Shaping a nanobody against an ABM domain protein

The surface this nanobody covers, on an ABM domain-containing protein from Pseudomonadota, spans helices, a loop and a strand, and mixes acidic side chains with hydrophobic ones.

Target: MTAPITVIAQIKLAKGKTEKDLLTASDAFEVGFASKQPGILRRELVRKPDGTYLDVVKFRSANDMDVVIEKEKTSEICHAFFSVMDMTDEEFEVCQSLKTYE

Starting nanobody: QWQLVESGGGLVQAGGSLRLSCTASGFTVSLKIVGWYRQTAGNEREWVAFIFIGGSTHYADSVKGRFTISRDNAKNTVYLQMNSLKPEDTAVYYCATLKGLYWAGLGEMTYWGQGTPVTVSS

Modelled complex:
Amino acid sequence: MTAPITVIAQIKLAKGKTEKDLLTASDAFEVGFASKQPGILRRELVRKPDGTYLDVVKFRSANDMDVVIEKEKTSEICHAFFSVMDMTDEEFEVCQSLKTYE
Amino acid sequence: QWQLVESGGGLVQAGGSLRLSCTASGFTVSLKIVGWYRQTAGNEREWVAFIFIGGSTHYADSVKGRFTISRDNAKNTVYLQMNSLKPEDTAVYYCATLKGLYWAGLGEMTYWGQGTPVTVSS
């Protein structure tokens, strides 16, 4: 429970939203929320060949992820970020972070 | 392929206790947010308790201090220990899991069990 984890969250754009909308919302989310969470160590937003996206997030621990998810519940900035996504097809994977090279 | 099977419901007198079980197959309960909901006839399902991936627990105000959610990862099972039961707790109790990571609302669970009825007599 104290080991770092990497979460791979799938993102599909909501109807009528563009990649530019996603990037703008992701920037606001980073500045106003994610960068302020000691439990979020790294985020990387990527586009897959099929045109969908992944948000790859390294958390300090599974417990820290729980804290972040609880804070998202009442965060207007987070809800604005979620509004650019199609939440009906959302999936994620939780992985142990074995090594990070920088 | 994913299944959730609830058990442990029944008839109990007010002030009594029950423990509900939710056994999962096709996925690992410790890698998902798992929760309990309940529903009375003619009403929407309401959330009762969640256990998060890191193990933190959350409860509706109406059950705080009386109900305890827990999990046994070796049995791939989530429990709801219900103490000091009231007639208002009478409902069909459902186990459910959230497919996605992002918190969009308590009604966004995508996989549900069949439900286990609980009746609390006065």

All structures and outcomes here are computed, not measured. Residues are numbered sequentially along each chain, not by an antibody scheme.

At the start, the binder's CDR2 loop lies along the target helix bearing D66 and I69, CDR1 reaches target V94, and CDR3 meets the region around target E90. Each trial alters the reference, meaning the best design so far, and is compared with it.

How would you describe the impact on binding of S56->T in CDR2 with G105->S in CDR3?

Prediction: positive, most likely, and both carry forward. Threonine keeps serine's hydrogen bonds to target D66 and, with its extra methyl group, also rests against that residue. Binder position 105 makes no lasting contact either way, though the trial cannot separate the two changes.

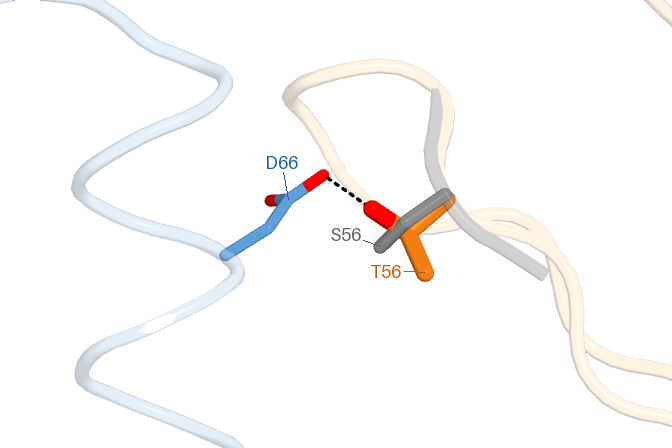
S56->T beside target D66, with the old side chain gray, the new one orange and the target blue. Dashes in these pictures mark polar contacts in a single prediction; the text follows the consensus of the predictions, so the two can differ.

Does a variant with T56->S, H58->N and T110->D outperform the reference?

Prediction: no, it underperforms. Binder H58 lies against target E70 and hydrogen-bonds to it, whereas the smaller asparagine hardly reaches it. That may be the cost, since serine here retains the contacts with target D66 and binder position 110 stays off the interface.

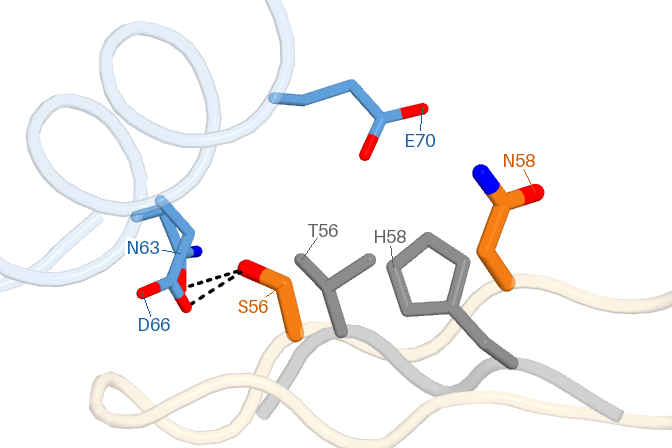
T56->S and H58->N with target N63, D66 and E70.

What is the consequence for binding of I53->S, K99->R and W103->R?

Prediction: greatly reduced binding. In the reference, binder I53 sits on target M65 and F92, binder W103 leans on target E72 and K73, and binder K99 skims the acidic loop. The variant cannot be placed reliably, so its contacts are unknown. Losing two hydrophobic side chains is a plausible cause.

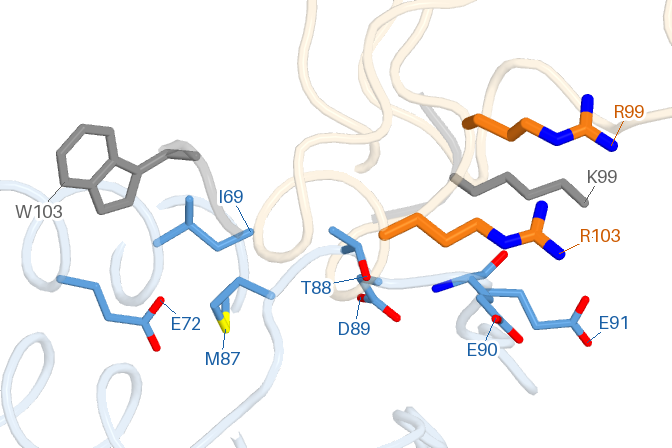
W103->R and K99->R laid onto the earlier pose, near target I69, E72, D89 and E91.

Is binding better after T28->A, F52->L and Y102->I, or not?

Prediction: better, yes, and all three are kept. Leucine covers target D66 and I69 as phenylalanine did, while binder position 28 remains out of contact. Binder residue 102 trades target F82 and M87 for I69. Meanwhile binder L101 gains target F82, and binder I33 takes over target F92 from binder I53 and L101. The hydrophobic side chains may simply fit together better.

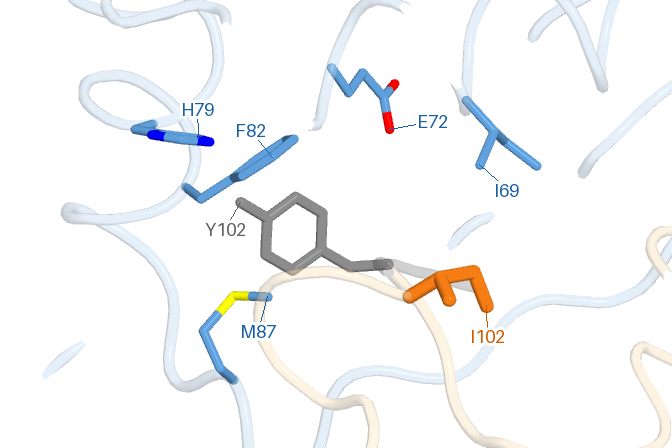
Y102->I among target I69, E72, H79, F82 and M87.

What impact would you expect from I53->P, L101->G and A104->F?

Prediction: strongly negative, most likely. The binder shifts position. Proline meets target I69 but gives up isoleucine's contacts with target A62, M65 and V94 and its backbone hydrogen bond to target D66. Glycine cannot replace leucine's packing against target F82, M87 and E90. Phenylalanine does reach target M87, apparently too little to compensate.

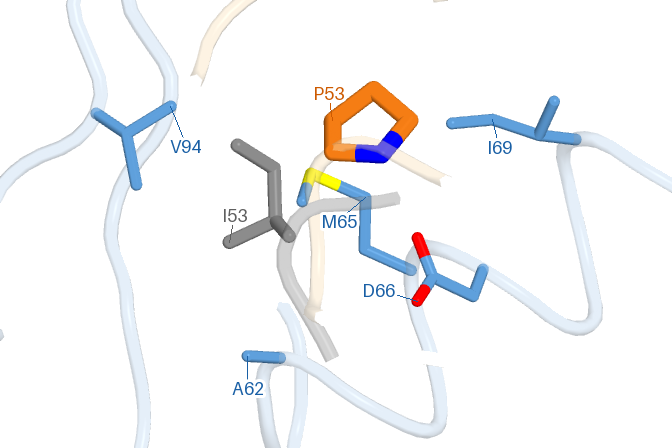
I53->P with target A62, M65, D66, I69 and V94.

Do L101->G and A104->F, without the proline, outperform the reference?

Prediction: no, they fall far short. The binder again moves, and both new residues only graze the target. Binder L52 and W103 lose their hold on target I69, although W103 finds target F82. The leucine at binder position 101 may be an anchor that positions its neighbours.

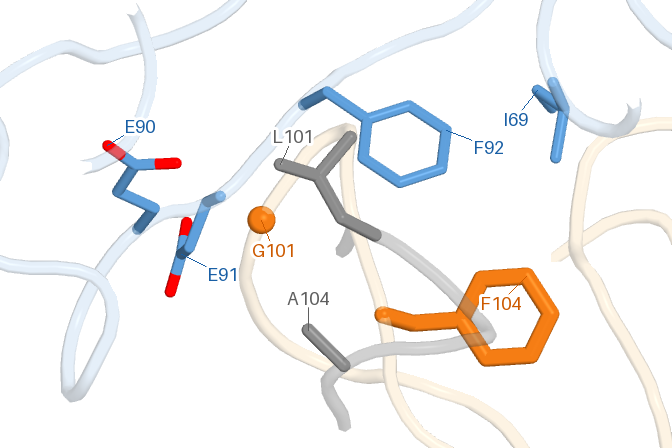
L101->G and A104->F, with the old binder laid onto the new pose, near target I69, E90, E91 and F92.

How would you sum up the effect of A104->W and E108->N, both in CDR3?

Prediction: enhanced binding, and both join the reference. Alanine scarcely reaches target M87, but tryptophan spreads across target H79, F82 and M87, a patch well suited to an aromatic ring. Asparagine only brushes target M87 and T88, yet removing a negative charge near an acidic loop may also help.

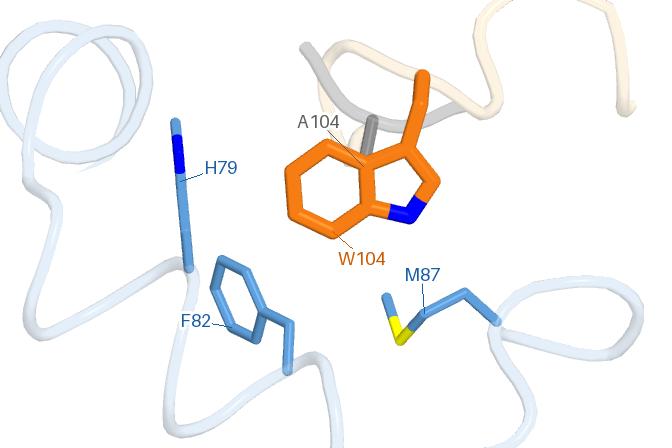
A104->W with target H79, F82 and M87.

Do V34->I and I53->P improve binding, or not?

Prediction: not at all, it is far worse. Binder position 34 has no stable target contact before or after. Proline keeps target M65 but loses A62, V94 and the backbone hydrogen bond to D66. Its ring restricts the backbone and removes the amide hydrogen, which probably suits this part of CDR2 poorly.

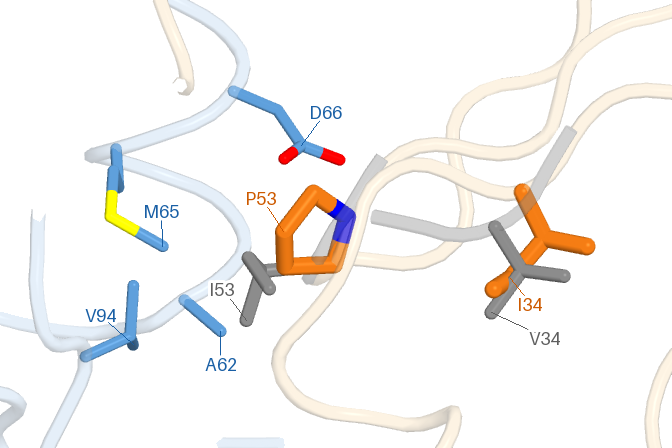
I53->P and V34->I with target A62, M65, D66 and V94.

How would you describe the impact of I102->P and W104->F?

Prediction: positive, most likely, and both are retained. Phenylalanine covers the same target trio as tryptophan, H79, F82 and M87, so it is unlikely to have been the main trouble when paired with L101->G. Binder residue 102, which touches target F82 in the reference, now meets I69, and proline may stiffen CDR3 in a useful shape. Binder N108 also gains a hydrogen bond to the backbone of target T88.

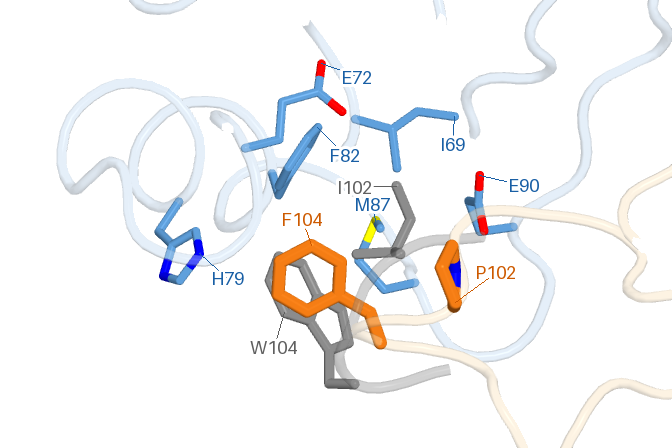
W104->F and I102->P near target I69, H79, F82 and M87.

Does a variant with L52->N, G100->Y and F104->N beat the reference?

Prediction: no, it does far worse. Asparagines replace the binder's hydrophobic cover for target I69 and for target H79, F82 and M87. Tyrosine adds bulk where glycine passes close to target E90, E91 and F92. Any of these could hurt, but no dependable model of the complex emerges to show which.

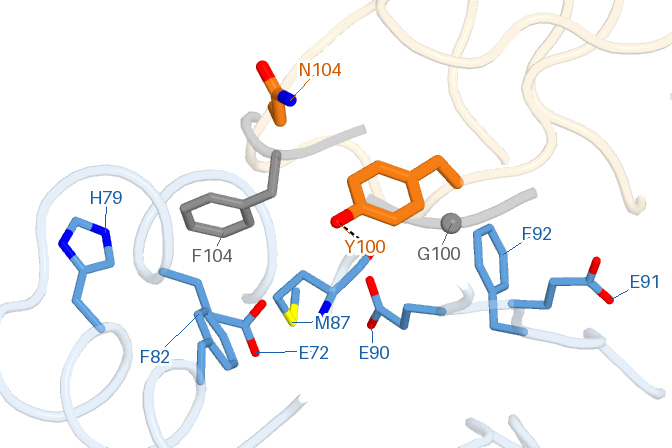
G100->Y and F104->N near target H79, F82, M87, E90 and F92.

What follows for binding from S30->Y and G100->R?

Prediction: reduced binding. Tyrosine makes a new contact with target M1, and arginine settles against target M87 and E90. A positive charge looks attractive here, but binder K99 loses its salt bridge to target D89 and its backbone pairing with target F92, while binder L101 loses its backbone hydrogen bond to target E90. Accommodating arginine may disturb both neighbours.

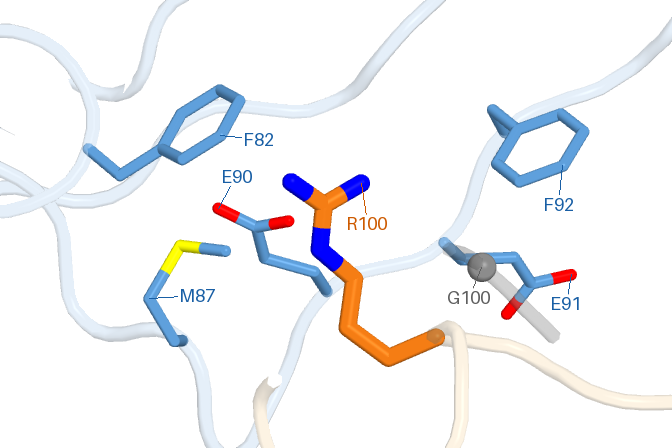
G100->R with target F82, M87, E90, E91 and F92.

Is binding better after G54->Y and G100->W, or not?

Prediction: no, it is much worse. In the reference, binder G54 hydrogen-bonds through its backbone to target D66, and binder G100 lightly touches target E90 through F92. The variant's placement is too uncertain to read contacts from. Large rings may not fit where the backbone runs so near the target.

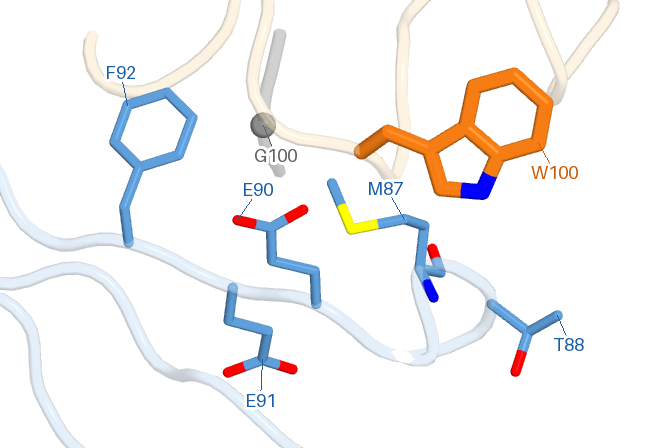
G100->W with target M87, T88, E90, E91 and F92.

What impact do S30->D, G55->A and G100->S have?

Prediction: negative, most likely. Aspartate stays off the interface, and alanine preserves the backbone hydrogen bond to target D66. Serine presses against target E90, but the links from binder K99 to target D89 and from the binder L101 backbone to target E90 vanish again. Even a small side chain at binder position 100 seems disruptive.

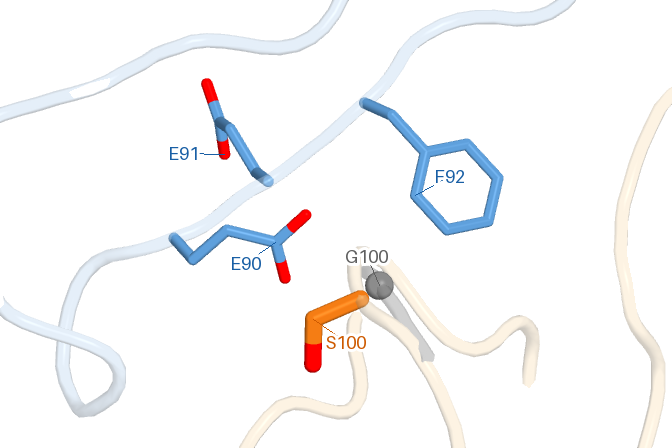
G100->S beside target E90, E91 and F92.

Do I53->V, L101->G and P102->I together outperform the reference?

Prediction: no, they underperform by a wide margin. The shorter valine keeps target V94 but loses A62, M65 and the hydrogen bond to D66. Glycine retains the backbone bond to target E90 but none of leucine's packing against target I69, F82 and F92. Binder residue 102 still meets target I69, so the other two changes are the likelier causes.

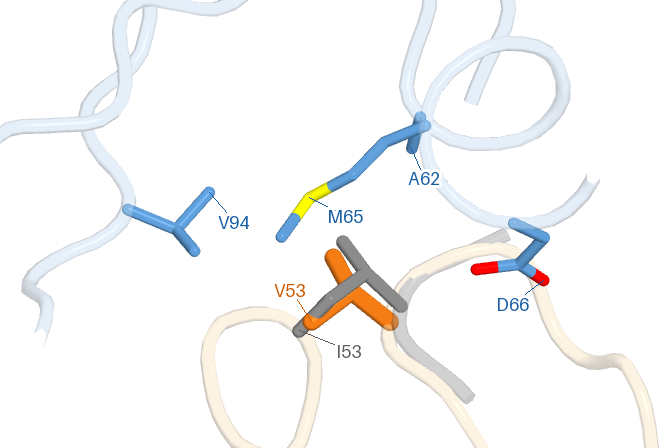
I53->V with target A62, M65, D66 and V94.

How would you summarise the effect of L31->H, T56->N and W103->D?

Prediction: sharply reduced binding. Histidine keeps target V94 but loses Q96, and asparagine redirects a side-chain hydrogen bond from target D66 to E70. Binder W103 lies across target I69, E70 and K73 and hydrogen-bonds to the I69 backbone. Aspartate holds none of these contacts, and the acidic helix may repel it.

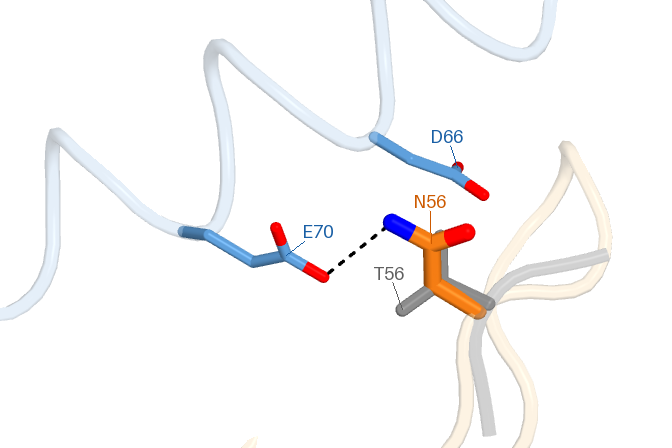
T56->N beside target D66 and E70.

Do L52->N, L101->K and P102->L make binding better, or not?

Prediction: no, far worse. All three original binder residues touch target I69, and L101 also reaches target F82 and F92. The variant has no trustworthy bound arrangement to inspect, but burying an amide and a charge against this oily surface would probably be costly.

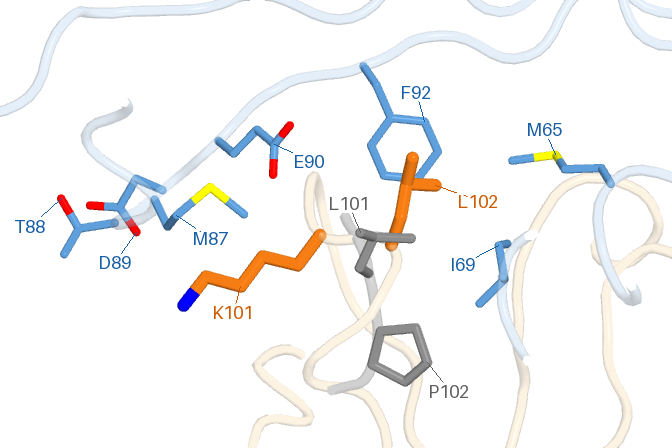
L101->K and P102->L near target M65, I69, M87, E90 and F92.

The best design overall carries T28->A, F52->L, S56->T, Y102->P, A104->F, G105->S and E108->N. It is predicted to bind far better than the start, with a confidently modelled interface.

Final nanobody: QWQLVESGGGLVQAGGSLRLSCTASGFAVSLKIVGWYRQTAGNEREWVAFILIGGTTHYADSVKGRFTISRDNAKNTVYLQMNSLKPEDTAVYYCATLKGLPWFSLGNMTYWGQGTPVTVSS

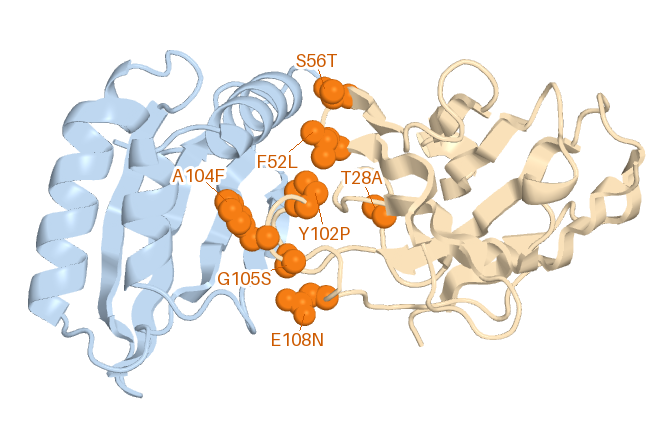
The final complex, with the target pale blue, the binder pale orange and side chains that differ from the start as orange spheres.

So what does this target want from a binder? Because the changes come in groups, the preference at each position is an inference. In CDR2, the predictions favor hydrophobic L52 on target I69 and I53 on target A62, M65 and V94. They favor backbone hydrogen bonds from binder positions 53 through 56 to target D66, with T56 adding its hydroxyl and binder H58 engaging target E70. In CDR1, L31 covers target V94 and Q96.

In CDR3, they favor leucine at 101 among target I69, F82 and F92, proline at 102 and tryptophan at 103 against the helix, and an aromatic ring at 104 on target H79, F82 and M87. Binder K99, S105 and N108 supply polar links to target D89, E90 and T88, respectively.

The predictions argue against shortening binder I53 or L101, placing proline at 53, or putting polar or charged groups in place of the hydrophobic contacts. They also favor leaving glycine at binder position 100, where a side chain can gain contacts of its own while apparently costing its neighbours theirs.